Mutating a nanobody against a Spiroplasma Asp23/Gls24 family protein

The starting design is a nanobody that sits against a mostly helical surface of its target, an Asp23/Gls24 family envelope stress response protein from an unclassified Spiroplasma. All structures and binding effects described here are computed, and none is a laboratory measurement.

Target sequence: MYLNVKQSEKGSINIAEGVVAGILKEQINRFILKSVKDFDIRVFISSDRSIYITINMFLSKTEDAITLSESAIIASVNKSVKTLTNLTPKNVAFAYIKK

Starting nanobody: QVQLQESGGGLVQPGGSLRLSCTASESIRSIVVIGWYRQISGKERELVARIFISVSYIDYSDSVKGRFTITRDNTKNTVYLQMNSLKRGDTAVYYCNAIVRREGDLEQIWGQGTQVTVSS

Predicted complex (target, then binder):
Amino acid sequence: MYLNVKQSEKGSINIAEGVVAGILKEQINRFILKSVKDFDIRVFISSDRSIYITINMFLSKTEDAITLSESAIIASVNKSVKTLTNLTPKNVAFAYIKK
Amino acid sequence: QVQLQESGGGLVQPGGSLRLSCTASESIRSIVVIGWYRQISGKERELVARIFISVSYIDYSDSVKGRFTITRDNTKNTVYLQMNSLKRGDTAVYYCNAIVRREGDLEQIWGQGTQVTVSS
């Protein structure tokens, strides 16, 4: 996927971010432990065409500890984004949120 | 194994039209993206048009917008590229490309390419 920021209105950039996020959610689902209540992926594409990815992990209030291979998830995300966009993300960040 | 078969290339005059087709050899419920790239001699392969299957989103390169149209035949696992108002600069080898999900990974599958030559 080649993202053309110069021709994109804000709405077009948001659609590309949403498309990539949806595909990535499918790609990393296999790494998610059942103790994770839910997760989402947010993709941000800056005006200089840098890609930033945040993965939000929603935990139950009773979950004290999880075992998750962040490095395996990051590797999968980097590979998938490279395949989809021909770019590698500048950052892949995790947030753990108890609900 | 998934294979892509292209057809429809050839020689055409400037201003003319061609229609390319690409058929997947097997049932591909795992296709995430399908479309067309081209390689102009001496340059790197570049996107022409592609369809993101799950959301029916279509991504065109700026150089072909308004002249080329990509469509999909849901009944035949086939994608088409209608190329109108062809210019000498459209001369290239056109490749069908699919991104498929296999064993939790995304893989690119390429066709063998079909030559399009725009010349008077």

Residues are numbered sequentially along each chain, not by an antibody scheme. The binder's Val32, in CDR1, rests on target Ile23. In CDR2, Phe52, Val55 and Tyr57 cover target Ile15, Val19 and Ile23, while Arg50 hydrogen-bonds to the backbone of target Leu84. CDR3 lays Ile99 and Leu106 against target Thr83 and Leu84, and reaches the polar target residues Glu26, Gln27, Arg30 and Lys79. Each mutant alters the binder and is compared with the baseline, the best design so far.

The first mutant changes aspartate 59 to threonine, isoleucine 99 to leucine and aspartate 105 to proline. It is predicted to bind far more weakly, with no reliable placement on the target. Proline cannot form the salt bridges that Asp105 makes with target Arg30 and Lys79, and it may also distort CDR3.

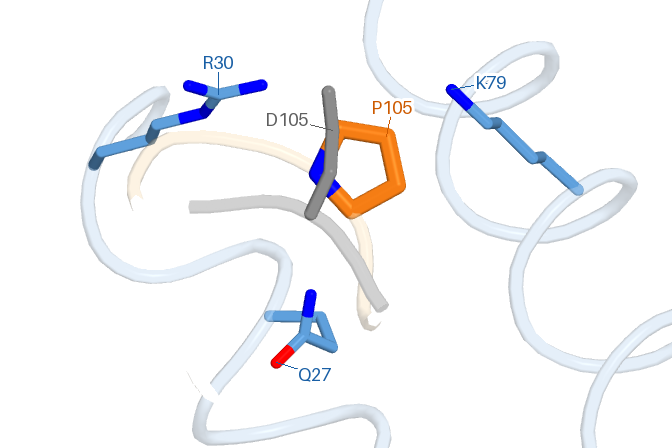
Aspartate 105 to proline, overlaid on the baseline pose near target Arg30 and Lys79, with the old side chain gray, the new one orange and target residues blue. Dashes in these pictures mark polar contacts in a single prediction; some don't hold up in repeat predictions, and the text doesn't count them.

With tyrosine 57 to histidine, arginine 101 to lysine and leucine 106 to isoleucine, the modelled interface deteriorates and the pose becomes uncertain. Leu106 fits among target Gln27, Ser80, Thr83 and Leu84, where an isomer that branches nearer the backbone may sit poorly. Lysine may also miss Arg101's hydrogen bond to target Gln27.

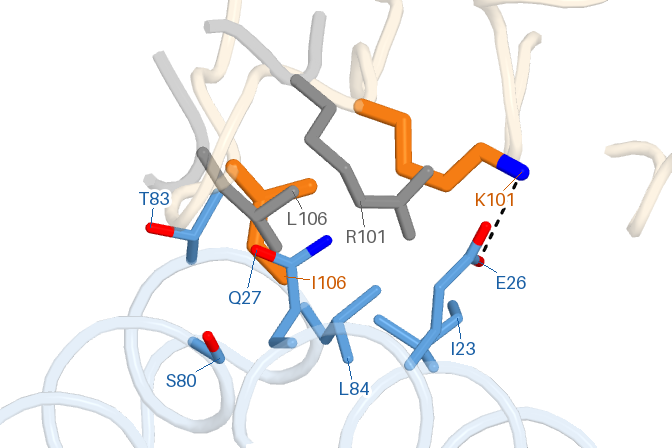
Leucine 106 to isoleucine and arginine 101 to lysine, beside target Glu26, Gln27 and Thr83.

Combining tyrosine 57 to serine, glycine 104 to asparagine and leucine 106 to serine makes predicted binding much weaker. No dependable pose emerges. The small, polar serines probably leave bare both target Ile15, previously under Tyr57, and the patch under Leu106.

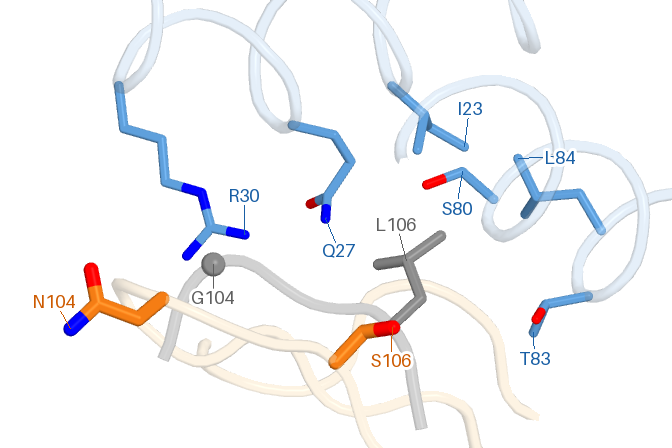
Leucine 106 to serine and glycine 104 to asparagine, overlaid on the baseline pose near target Gln27, Arg30 and Leu84.

The next mutant carries serine 54 to arginine, aspartate 105 to glutamate and glutamine 108 to methionine. It is predicted to bind more tightly and becomes the baseline. Arg54 forms a salt bridge with target Glu26, where serine had no stable contact. Glu105 keeps the bridges to target Arg30 and Lys79, and Met108, like glutamine, only grazes target Thr83. The added charge pair is a plausible, though not isolated, cause.

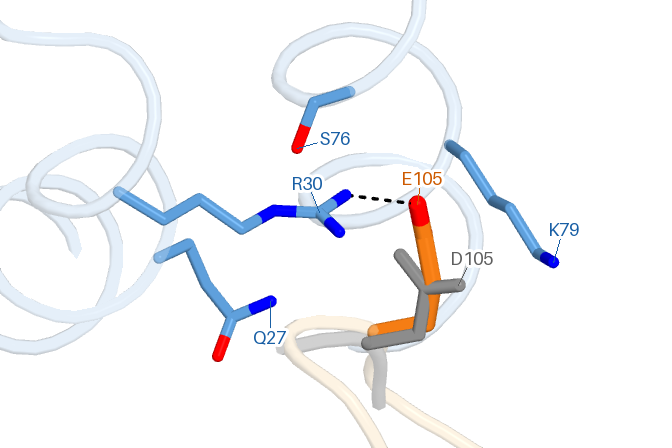
Aspartate 105 to glutamate, with target Arg30 and Lys79.

Changing serine 30 to asparagine, tyrosine 57 to valine and arginine 101 to leucine gives weaker predicted binding. Val57 still touches target Ile15 but no longer Val19. Leu101 packs against target Glu26 and Gln27 without arginine's salt bridge and hydrogen bond. Binder Ile99 also loses target Leu84, and binder Leu106 loses Gln27, suggesting a wider loosening. Position 30 stays out of contact.

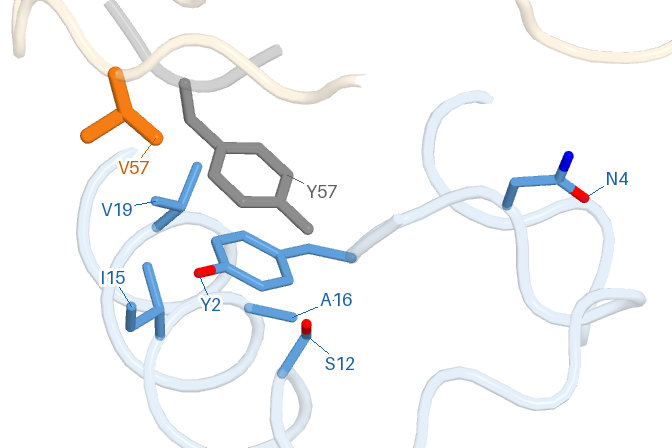
Tyrosine 57 to valine, with target Ile15, Ala16 and Val19.

With arginine 101 to asparagine, glutamate 103 to aspartate and glycine 104 to tyrosine, the modelled interface improves, and all three are carried forward. Asn101 keeps the hydrogen bond to target Gln27 but gives up arginine's packing and its bridge to Glu26. Tyr104 trades glycine's backbone hydrogen bond for packing against target Gln27 and Arg30, whose long side chains offer a ring a surface to lie on. That may outweigh the losses. Position 103 remains peripheral.

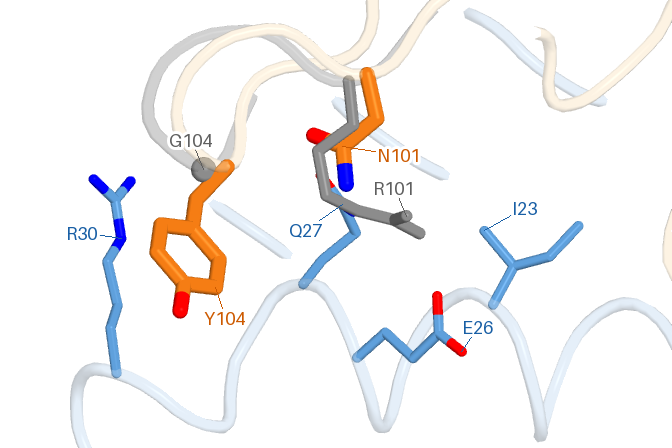
Glycine 104 to tyrosine and arginine 101 to asparagine, with target Glu26, Gln27 and Arg30.

Isoleucine 99 to alanine, tyrosine 104 to phenylalanine, glutamate 105 to aspartate and leucine 106 to phenylalanine together weaken predicted binding sharply. The mutant has no settled pose. Alanine is probably too short to cover target Thr83 and Leu84, while a rigid ring at 106 may crowd the same patch.

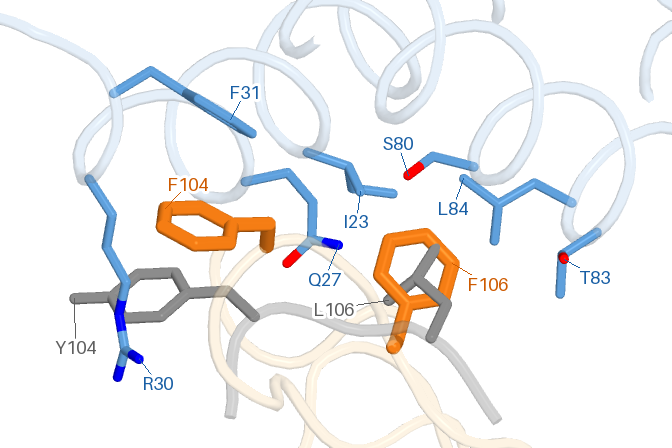
Leucine 106 and tyrosine 104, each to phenylalanine, near target Gln27, Arg30 and Leu84.

Another mutant combines phenylalanine 52 to tryptophan, isoleucine 99 to arginine, tyrosine 104 to arginine and leucine 106 to phenylalanine. The modelled interface deteriorates severely, and its geometry is unresolved. The arginines would put positive charge against the target's nonpolar Leu84 and its like-charged Arg30, and tryptophan may overfill the space over target Val19 and Ile23.

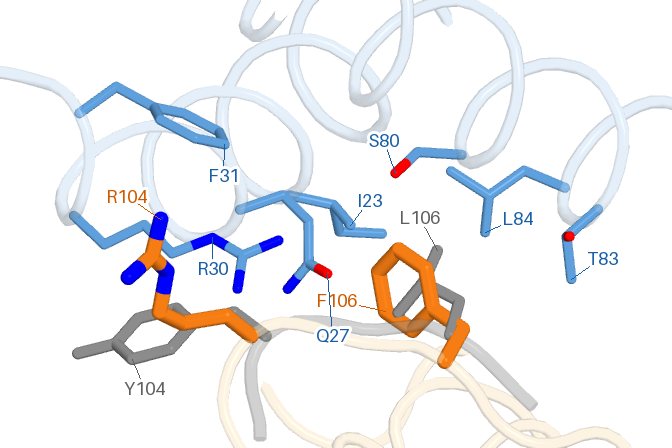
Leucine 106 to phenylalanine and tyrosine 104 to arginine, overlaid on the baseline pose near target Arg30 and Leu84.

With valine 32 to tyrosine, arginine 54 to leucine, valine 55 to proline and asparagine 101 to isoleucine, predicted binding is far weaker. Tyr32 keeps contact with target Ile23 and adds a hydrogen bond to Glu26, and Pro55 still meets target Val19. However, Leu54 loses the salt bridge to target Glu26, and Ile101 only brushes Gln27. The new bond apparently cannot replace those polar contacts.

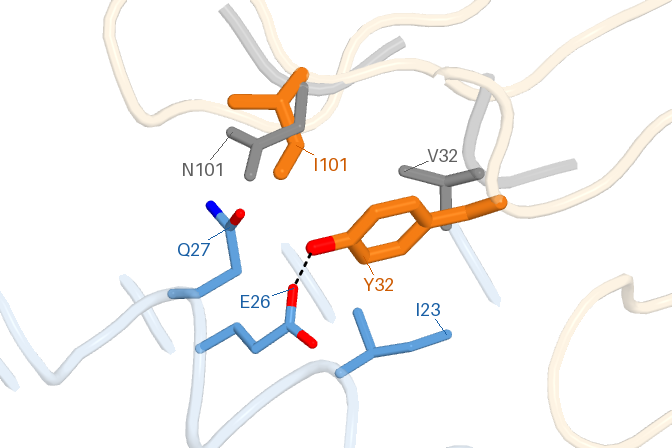
Valine 32 to tyrosine and asparagine 101 to isoleucine, with target Ile23, Glu26 and Gln27.

A mutant with valine 55 to alanine, tyrosine 57 to lysine and leucine 106 to phenylalanine is predicted to bind much more weakly. It cannot be placed with confidence. The CDR2 mutations would shrink the cover on target Val19 and bring a charge near Ile15, so the ring at 106 need not be the cause.

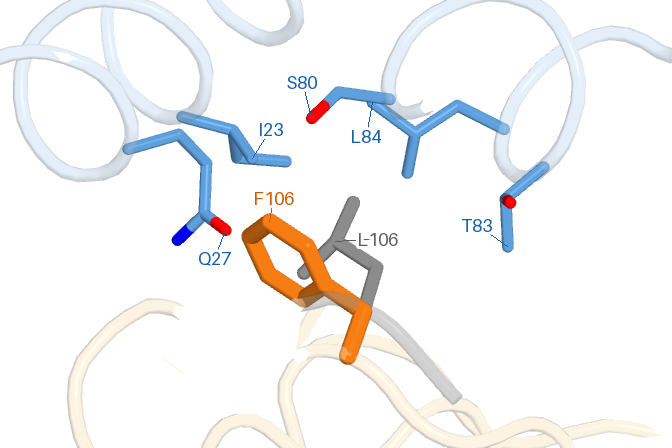
Leucine 106 to phenylalanine, overlaid on the baseline pose near target Ser80, Thr83 and Leu84.

Under phenylalanine 52 to isoleucine, isoleucine 99 to valine, aspartate 103 to asparagine and leucine 106 to arginine, the modelled interface deteriorates greatly. No trustworthy pose remains. Smaller side chains at 52 and 99 probably thin the packing on target Ile23 and Leu84, and Arg106 would bring charge into leucine's close-packed site.

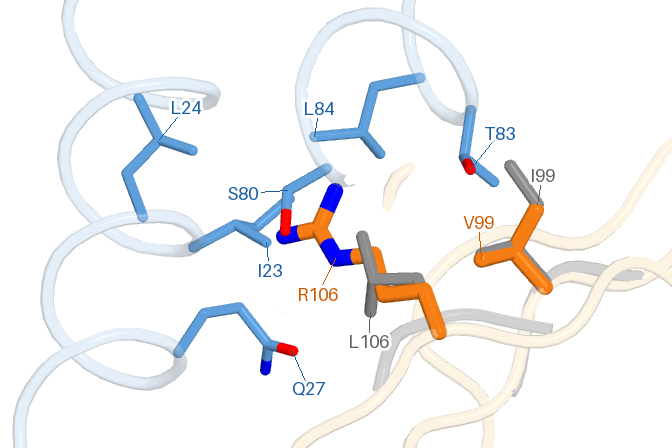
Leucine 106 to arginine and isoleucine 99 to valine, overlaid on the baseline pose near target Thr83 and Leu84.

Valine 33 to lysine, isoleucine 99 to leucine and tyrosine 104 to phenylalanine yield far weaker predicted binding. The pose is again uncertain. Val33 lies at the edge of target Leu84, an unpromising place for a charge, although the altered branching at 99 or the missing hydroxyl at 104 could also matter.

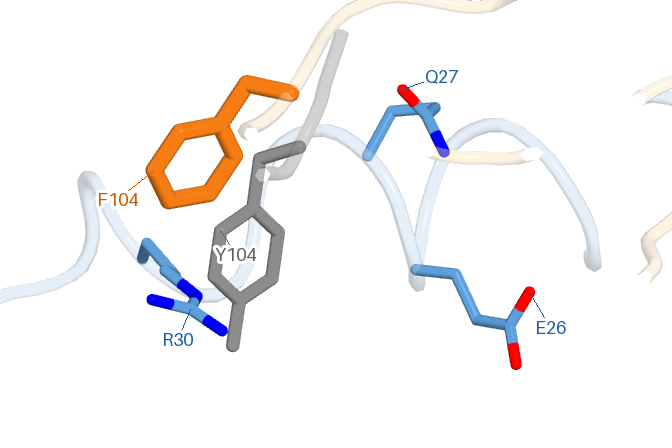
Tyrosine 104 to phenylalanine, with target Glu26, Gln27 and Arg30.

When tyrosine 57 to glutamate joins tyrosine 104 to leucine and leucine 106 to aspartate, predicted binding weakens drastically. No clear pose is found. Carboxylates are costly to strip of water, and these would face target Ile15, Val19 and Leu84, which offer no countercharge.

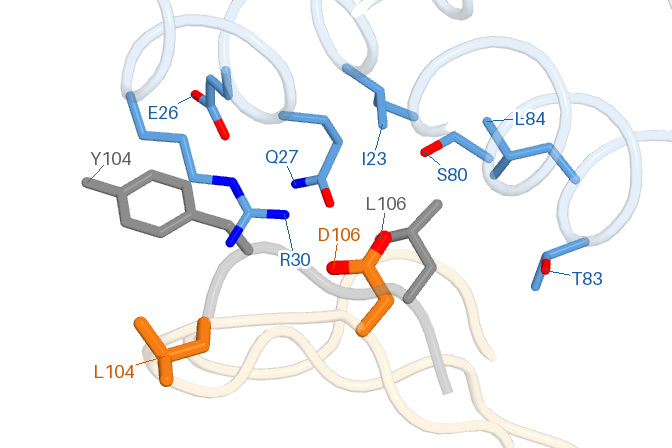
Leucine 106 to aspartate and tyrosine 104 to leucine, overlaid on the baseline pose near target Gln27, Arg30 and Leu84.

The modelled interface of a mutant with valine 33 to methionine, aspartate 103 to glutamine and leucine 106 to histidine deteriorates greatly. Its placement is doubtful. Since Val33 and Asp103 hardly meet the target, suspicion falls on the flat, polar histidine replacing leucine against target Thr83 and Leu84.

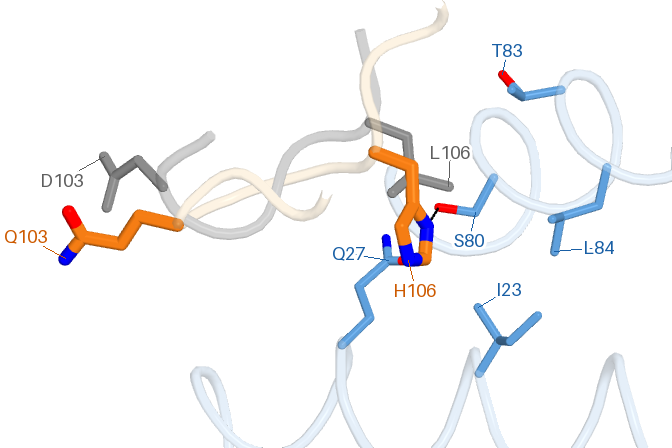
Leucine 106 to histidine and aspartate 103 to glutamine, near target Gln27, Thr83 and Leu84.

With arginine 50 to asparagine, tyrosine 104 to arginine and leucine 106 to glycine, the binder is predicted to bind far more weakly. It lacks a convincing pose. Asparagine probably cannot reach the backbone of target Leu84, Arg104 may repel target Arg30, and glycine leaves nothing to fill leucine's place.

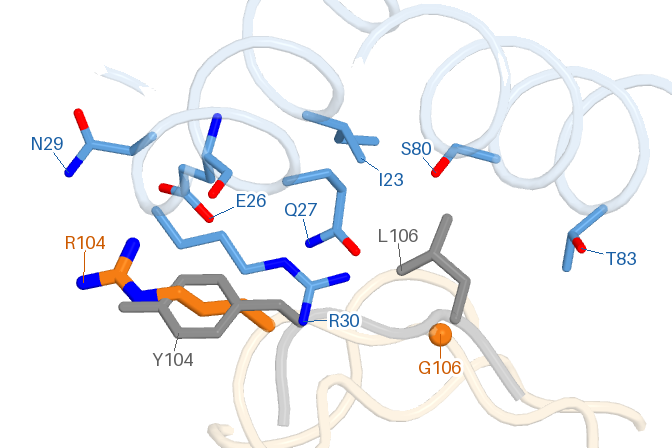
Leucine 106 to glycine and tyrosine 104 to arginine, overlaid on the baseline pose near target Gln27, Arg30 and Thr83.

Arginine 54 to tyrosine, isoleucine 99 to proline, asparagine 101 to leucine and aspartate 103 to proline give much weaker predicted binding, without a reliable pose. Tyr54 cannot form the salt bridge to target Glu26, nor Leu101 a side-chain hydrogen bond to Gln27, and the prolines may reshape CDR3.

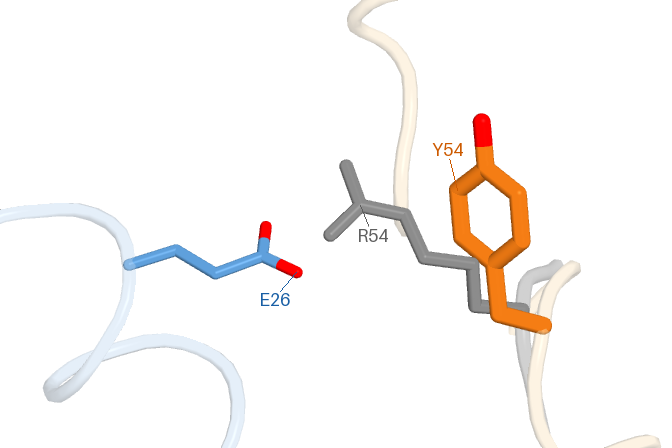
Arginine 54 to tyrosine, overlaid on the baseline pose beside target Glu26.

For valine 32 to isoleucine, arginine 50 to lysine and glutamate 105 to aspartate, the modelled interface deteriorates. Yet Ile32 still packs against target Ile23, Lys50 bonds to the backbone of target Leu84, and Asp105 pairs with target Lys79. The contacts do not explain the decline.

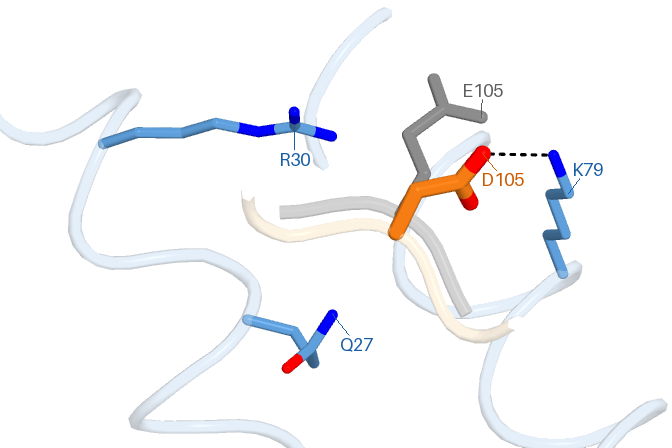
Glutamate 105 to aspartate, with target Arg30 and Lys79.

The mutant bearing serine 30 to asparagine, valine 33 to threonine, serine 56 to glycine and tyrosine 57 to methionine is predicted to bind more tightly and becomes the baseline. Met57 leaves target Ile15, keeps Val19 and gains Met1 and Ala16, perhaps because a flexible nonpolar chain follows this surface well. Binder Met108 now packs against target Thr83. The other three mutated residues make no stable contact, but indirect effects remain possible.

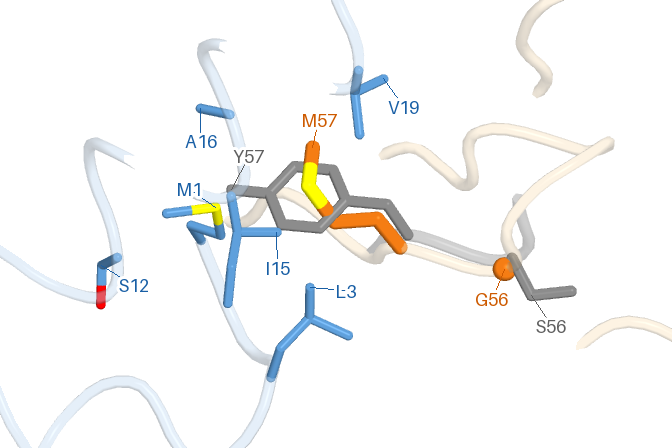
Tyrosine 57 to methionine and serine 56 to glycine, with target Met1, Ala16 and Val19.

This last mutant is the best overall. It is predicted to bind far more tightly than the starting design, although confidence in its interface is only moderate. Its Ile58 also forms a backbone hydrogen bond with target Tyr2.

Final nanobody: QVQLQESGGGLVQPGGSLRLSCTASESIRNIVTIGWYRQISGKERELVARIFIRVGMIDYSDSVKGRFTITRDNTKNTVYLQMNSLKRGDTAVYYCNAIVNRDYELEMIWGQGTQVTVSS

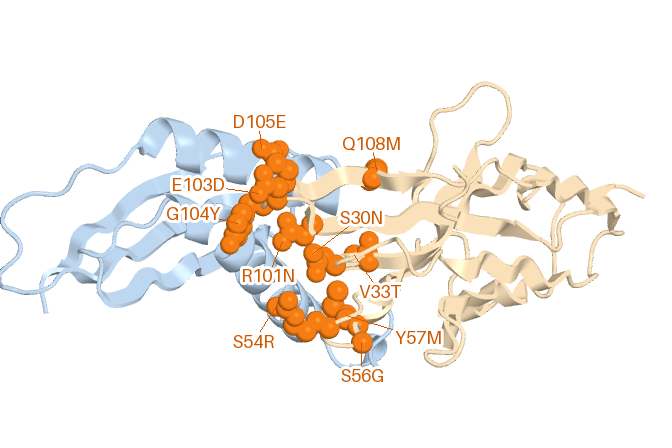
The final complex, with the target pale blue, the binder pale orange and side chains that differ from the start as orange spheres.

Because the mutations came in groups, individual preferences remain inferences. The predictions favor nonpolar cover on two patches: binder Val32, Phe52, Val55 and Met57 over the target's Ala16, Val19 and Ile23, and binder Ile99, Leu106 and Met108 around its Thr83 and Leu84. Every mutant that replaces Ile99 or Leu106 loses a dependable pose, even with a similar side chain.

At the polar positions, the predictions favor arginine at binder 54 for target Glu26, a hydrogen-bonding side chain at 101 for Gln27, tyrosine at 104 against Gln27 and Arg30, glutamate at 105 for Arg30 and Lys79, and arginine at 50 for the Leu84 backbone. They disfavor charge on the nonpolar patches, changes of size or shape at 99 and 106, positive charge facing target Arg30, and proline in CDR3.